# Shaping an antibody against a glyoxalase-family protein

The target was a glyoxalase/fosfomycin resistance/dioxygenase domain-containing protein: MSKLYPYIYCEDARKQAAFYAEALGGAIESVQTYEAFPGANNPNGVLHLVLQAAGQTFYMADAETVRRGNGMDLVLEFATEEEAAQAFGRLSEGGSVIMKFERMFWGAMFGRLIDPFGVRWQISAEPSV

The starting binder was an antibody Fv: VH: QVQLQESGPGLVKPSETLSLTCTVSGFSVSLYDLHWVRQAPGKGLEWLGVILTDGKTFYNTPFTSRLTISVDTSKNQFSLKLSSVTAADTAVYYCARSAFLAIDHWGQGTLVTVSS VL: EIVLTQSPDFQSVTPKEKVTITCRASQSVDDILHWYQQKPDQSPKLLIKHASELASGIPSRFSGSGSGTDFTLTINSLEAEDAATYYCQQFLIVPYTFGQGTKLEIK

Structure prediction before any mutation:
Amino acid sequence: MSKLYPYIYCEDARKQAAFYAEALGGAIESVQTYEAFPGANNPNGVLHLVLQAAGQTFYMADAETVRRGNGMDLVLEFATEEEAAQAFGRLSEGGSVIMKFERMFWGAMFGRLIDPFGVRWQISAEPSV
Amino acid sequence: QVQLQESGPGLVKPSETLSLTCTVSGFSVSLYDLHWVRQAPGKGLEWLGVILTDGKTFYNTPFTSRLTISVDTSKNQFSLKLSSVTAADTAVYYCARSAFLAIDHWGQGTLVTVSS
Amino acid sequence: EIVLTQSPDFQSVTPKEKVTITCRASQSVDDILHWYQQKPDQSPKLLIKHASELASGIPSRFSGSGSGTDFTLTINSLEAEDAATYYCQQFLIVPYTFGQGTKLEIK
């Protein structure tokens, strides 16, 4: 069975992962650093980080320069409107709102944002019964 | 006002299961990560585990085979079960919530004694 | 697992003195290091979050500093009510861990 994971390159992976754990509820499961490589310029730098948040495993790592395009969004669907609203508000703090979080014509609450690290998100919730 | 309150038996026999419930008010258990922490008499704080908003759990290494943390959103409660207890599990047990990667509210604590 | 080592384990102090407590982490926790106060027979209370940010309602005589592996909690003018045990905690990487505690008593 194959699995797909977001791999997010970060200028500061610990900071960005902590932000997602705060925003979504979650935990950093592990951090591997360049410490194990003799002569590394930044032995504290993140080689590989595992974040568990919003039911998803995220892989993250430090990169010196990060360029993010506009052709890919990460989509989170929440079971409740309250959870989705909280995630939307927290992820967008220090970032930008593309589409405000509101009820769409198909019944779902939905919004689009760019977080303070330039990652693009779509947030939705199933309609309340 | 945010409040957390532990409840459950204060005495548990060795080899049995310790079971505690945390009843919360002022917030929804579905929106925060929820923790259990314990403190043996005269000792320091020991983090037991967390249940994340998505239901995933992480347990401290010594407890991975014995500890279960669960949430009941309809009752706005979360719980702890610790199986196969011994006298070493005698402690004050705290429920807690975290926000912004810090435990910001603690329950009052409940003493559980493991004794024959 | 990230081990936090506090120093000292115990200190007997006089009111109005400056008190310094240290916490050393076995690996970097950035600034995701918190300080809690626990008075006798009470639950812990958050004092300092993210190494240096004062929690709501905490008197300004408390302060924190540090990043990475070395952290300090300072009480600038000790009051009698500050007699308690103080714990550092890292919250960066599971399993989350506490320091062993520092007990302050009033002379």

The site comprised a target helix bearing Arg14, Ala18 and Glu22, the Gly25–Gly26 loop and the Ala27–Val31 strand, with further patches around Gln52 and Gln86. Numbering is sequential along each chain.

All structures and outcomes described here were computed, and none was measured. Each round mutated the baseline, the best design so far.

## The strand and the helix

Round 1 made light-chain I93Y, where isoleucine rested against target Val31. The variant was expected to bind far more weakly than the baseline. It could not be placed reliably on the target, perhaps because tyrosine was too bulky beside the strand.

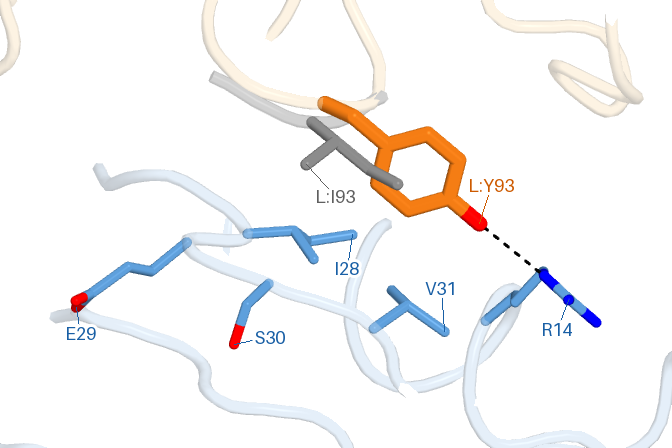
Light-chain I93Y, with the old side chain gray, the new one orange, and target Arg14 and Ile28–Val31 blue. Here and below, any dashes link polar atoms that lie close in one sampled model; the discussion ignores those that don't recur across predictions.

Round 2 combined heavy-chain L101R with light-chain V94Y. Leucine covered target Ala18, Ala21 and Glu22; valine touched target Glu29 and shared a backbone hydrogen bond with Ile28. The pair was predicted to be severely detrimental. No dependable complex emerged, and either larger residue might have crowded the interface.

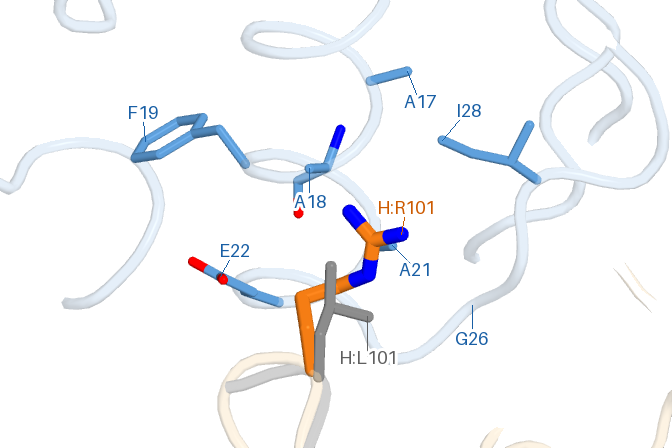
Heavy-chain L101R, overlaid on the baseline pose, near target Ala18, Ala21 and Glu22.

Round 3 made heavy-chain L101I at that helix contact, with light-chain S28Q, where serine grazed target Asn44. These produced essentially no change in predicted binding, and the baseline stood. Isoleucine kept leucine's partners and glutamine only brushed target Arg14 and Asn44, suggesting that the alanine patch accepted either aliphatic residue.

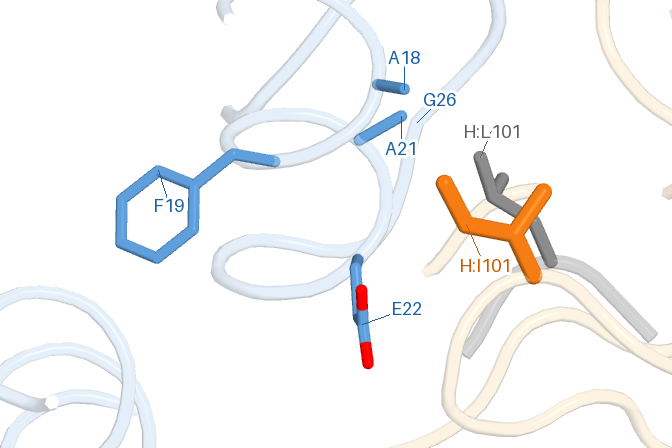
Heavy-chain L101I beside target Ala18, Ala21 and Glu22.

## Around the glycine loop

Round 4 made heavy-chain L52H, where leucine lay over target Gly26 and Ala27. In modelled binding, this was a step backward. Histidine met Gly25 and Gly26 instead, and heavy-chain hydrogen bonds to target Gly26 and Gln86 disappeared. A polar ring probably fitted this surface less well.

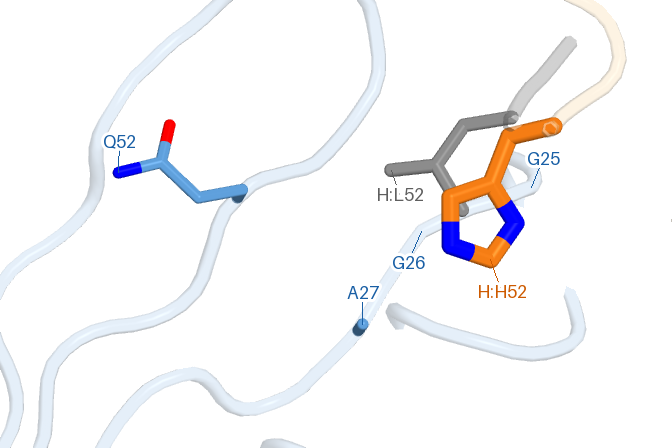
Heavy-chain L52H beside target Gly25, Gly26 and Ala27.

Round 5 made heavy-chain K56L/F100R, replacing residues that touched target Gln52 and Glu22, respectively. One would expect much weaker binding from this variant. It yielded no trustworthy pose, so contacts could not explain the loss.

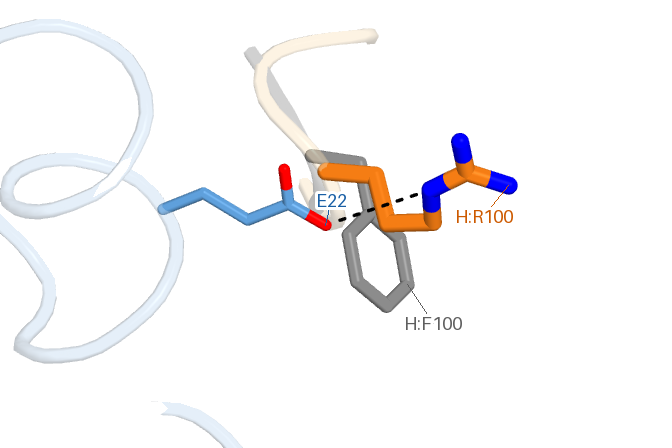
Heavy-chain F100R beside target Glu22.

Round 6 made heavy-chain T53S, where threonine hydrogen-bonded to the backbone of target Leu24. The mutation was computed to be roughly neutral and was not kept. Serine only skimmed Leu24 and Gly25, while heavy-chain Phe100 reached target Arg90. The hydrogen bond was apparently dispensable or compensated.

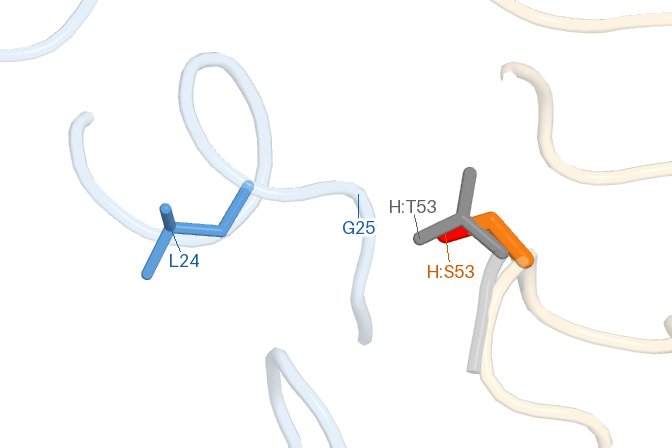
Heavy-chain T53S beside target Leu24 and Gly25.

## The charged helix and its neighbors

Round 7 paired heavy-chain F100K with light-chain I93V; the old residues touched target Glu22 and Val31, respectively. The pair produced a large predicted gain in binding and entered the baseline. Lysine stayed against Glu22, and valine spanned target Ile28, Ser30 and Val31, although heavy-chain Leu31 lost contacts around target Glu82. Charge complementarity, a snugger fit on the strand, or both could account for the gain.

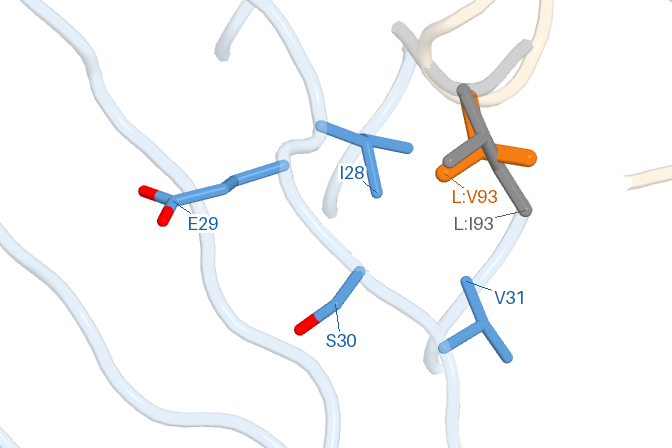
Light-chain I93V beside target Ile28–Val31.

Round 8 made light-chain D30Q/Y96F. Aspartate sat near the similarly charged target Asp12, and tyrosine scarcely reached target Ala27. Predicted binding took a large step backward. Glutamine hydrogen-bonded to Asp12 and touched target Arg14, while phenylalanine remained marginal. These contacts did not explain the loss, though the missing tyrosine hydroxyl may have mattered.

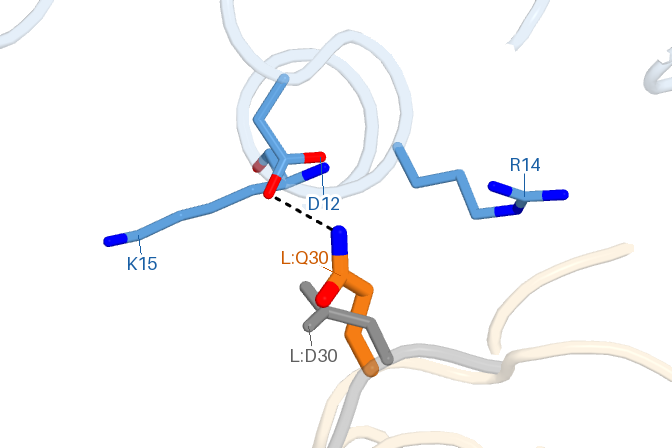
Light-chain D30Q beside target Asp12, Arg14 and Lys15.

Round 9 made heavy-chain F58P/L101R. Phenylalanine covered target Ala27, Glu29 and Gln52, and leucine covered the helix alanines. The variant was expected to bind far more weakly. Proline made no lasting contact, and arginine lost target Ala21 despite gaining a backbone hydrogen bond to Glu22. Heavy-chain Lys56 also left Gln52. Lost packing probably outweighed the new polar contacts.

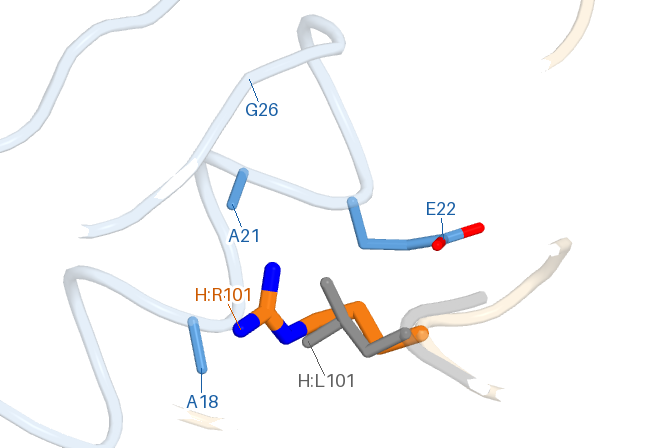
Heavy-chain L101R beside target Ala18, Ala21 and Glu22.

Round 10 made light-chain D30I, replacing the aspartate near target Asp12. The mutation was predicted to be beneficial and joined the baseline. Isoleucine lay against target Arg14 and Lys15, and light-chain Gln27 gained a hydrogen bond to Arg14. The change plausibly relieved repulsion while covering the hydrocarbon stems of those basic residues.

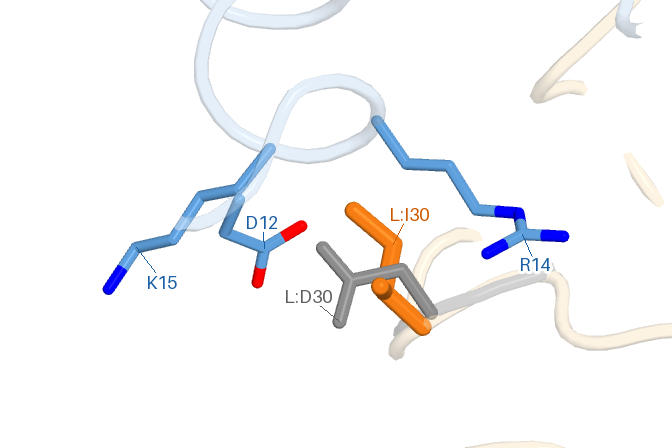
Light-chain D30I beside target Asp12, Arg14 and Lys15.

Round 11 combined heavy-chain K100Y with light-chain I30E. Lysine touched target Glu22, and isoleucine touched target Arg14 and Lys15. The pair produced a large loss in computed binding. Tyrosine kept Glu22 and hydrogen-bonded to target Arg90, but glutamate put negative charge back near target Asp12, and light-chain hydrogen bonds to Arg14 vanished. Both charge changes were probably unfavorable.

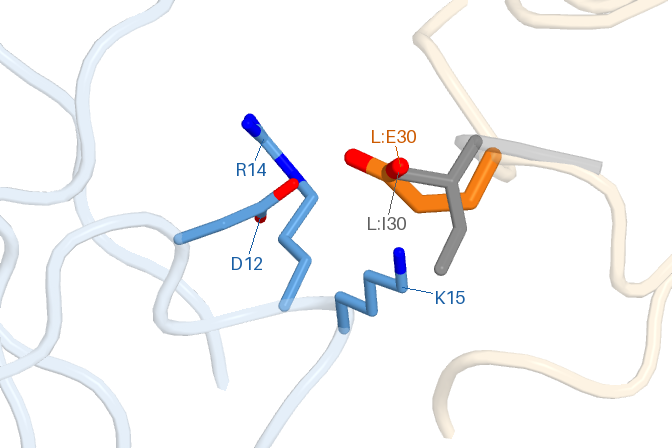
Light-chain I30E beside target Asp12, Arg14 and Lys15.

## The strand edge and the flanking helix

Round 12 made light-chain V94T, where valine touched target Glu29 and paired with the backbone of Ile28. Predicted binding neither gained nor lost appreciably, so valine stayed. Threonine preserved the pairing and hydrogen-bonded to the Glu29 backbone, perhaps just repaying the cost of desolvating its hydroxyl.

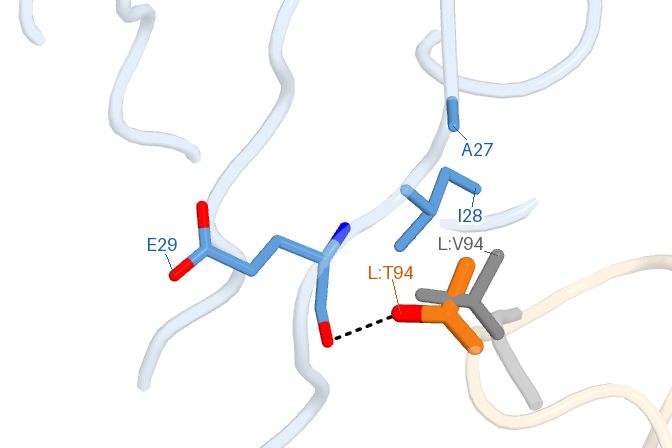
Light-chain V94T beside target Ala27–Glu29.

Round 13 paired heavy-chain K100F, at the contact with target Glu22, with light-chain I30S, at the contact with target Arg14 and Lys15. One would expect far weaker binding than the baseline's. Phenylalanine traded Glu22 for target Arg90, serine lost Lys15, and light-chain hydrogen bonds to Arg14 disappeared. Lost charge attraction and reduced nonpolar coverage may both have contributed.

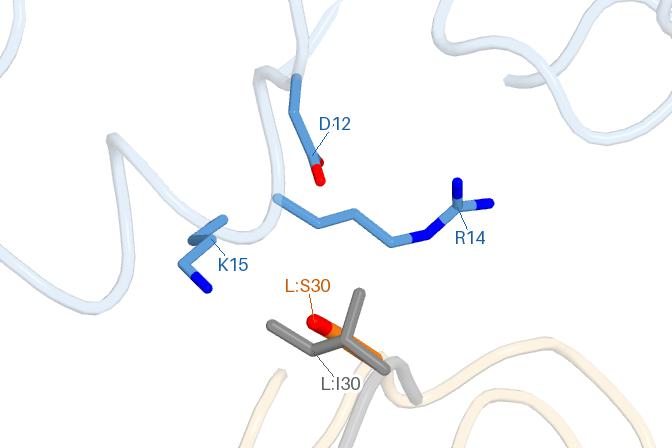
Light-chain I30S beside target Asp12, Arg14 and Lys15.

Round 14 made light-chain S28E/V93F. Serine's backbone hydrogen-bonded to target Arg14, and valine covered target Ile28, Ser30 and Val31. The pair was modelled as detrimental. Glutamate touched Arg14 without that bond, and phenylalanine missed Ser30, suggesting a poorer fit at either site or both.

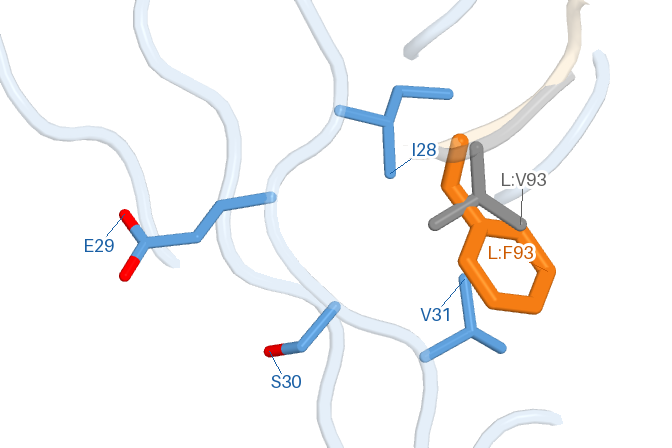
Light-chain V93F beside target Ile28–Val31.

Round 15 made light-chain I30P/V93L, replacing the isoleucine on target Arg14 and Lys15 and the same strand-facing valine. These produced a large predicted loss in binding. Proline lost Lys15, leucine lost target Ser30, and light-chain hydrogen bonds to Arg14 broke. Proline may have distorted its loop, while leucine may have matched the strand less closely.

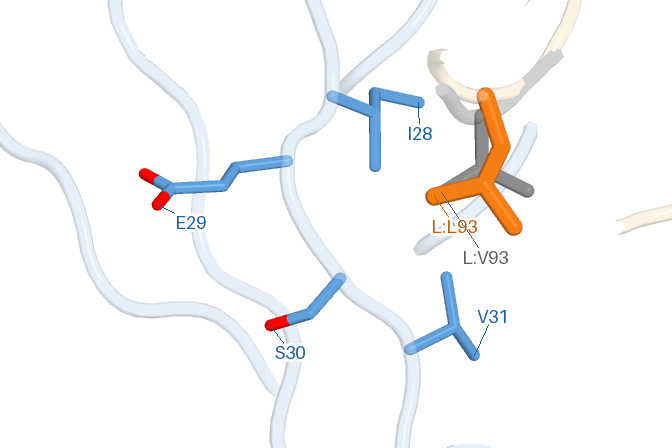
Light-chain V93L beside target Ile28–Val31.

## Contacts at the loop and helix face

Round 16 combined heavy-chain D33V with light-chain I32L; the old residues lightly brushed target Gly26 and Ala18, respectively. In predicted binding, the pair was an improvement, and both mutations were kept. Valine settled against target Gly25, while the new leucine remained peripheral. Heavy-chain Leu31 gained packing on target Glu82, Glu83 and Gln86, although light-chain hydrogen bonds to target Arg14 were lost. Better heavy-chain packing was a plausible cause, but neither mutation was tested alone.

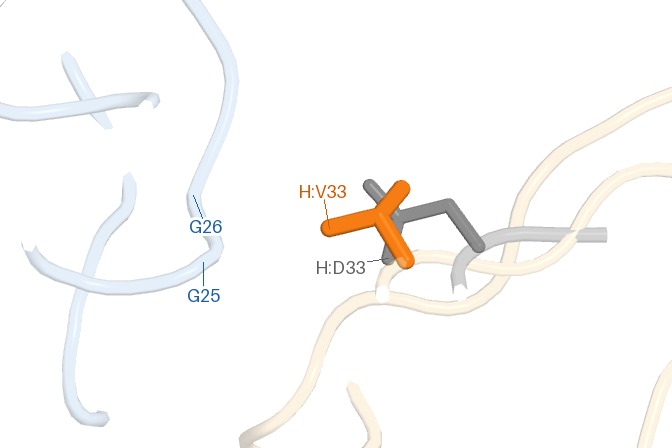
Heavy-chain D33V beside target Gly25 and Gly26.

## The whole interface

The best design carried heavy-chain D33V/F100K and light-chain D30I/I32L/I93V, and was predicted to bind far better than the starting antibody: VH: QVQLQESGPGLVKPSETLSLTCTVSGFSVSLYVLHWVRQAPGKGLEWLGVILTDGKTFYNTPFTSRLTISVDTSKNQFSLKLSSVTAADTAVYYCARSAKLAIDHWGQGTLVTVSS VL: EIVLTQSPDFQSVTPKEKVTITCRASQSVIDLLHWYQQKPDQSPKLLIKHASELASGIPSRFSGSGSGTDFTLTINSLEAEDAATYYCQQFLVVPYTFGQGTKLEIK

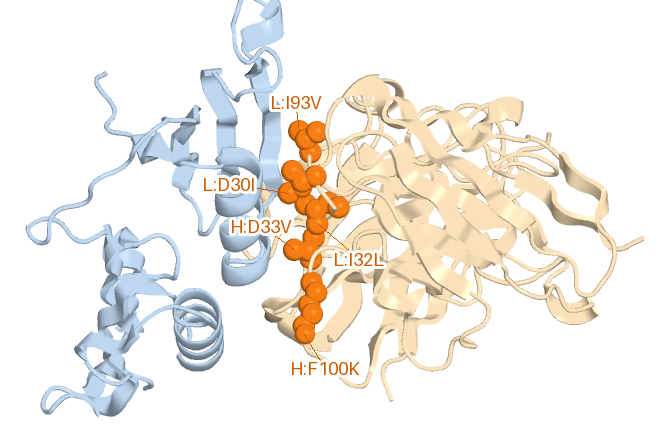
The final complex, with the target pale blue, the binder pale orange and the mutated side chains as orange spheres.

On the heavy chain, the predictions favored leucine or isoleucine at 101 over the target's helix alanines, with Lys100 beside target Glu22. Nonpolar Val33, Leu52 and Phe58 covered the glycine loop and strand, while Thr53 and Asp54 bonded to target backbone.

On the light chain, they favored Ile30 against target Arg14, the only gain traced to a single mutation, and compact Val93 on the strand. Either valine or threonine at 94 preserved the backbone pairing with target Ile28.

The predictions disfavored acidic residues at light-chain 30, aromatics at light-chain 93 and histidine at heavy-chain 52. Designs with arginine at heavy-chain 100 or 101, or proline at heavy-chain 58 or light-chain 30, also fared poorly, though each carried a second mutation. Overall, close nonpolar fit and compatible charge served better than added hydrogen bonds.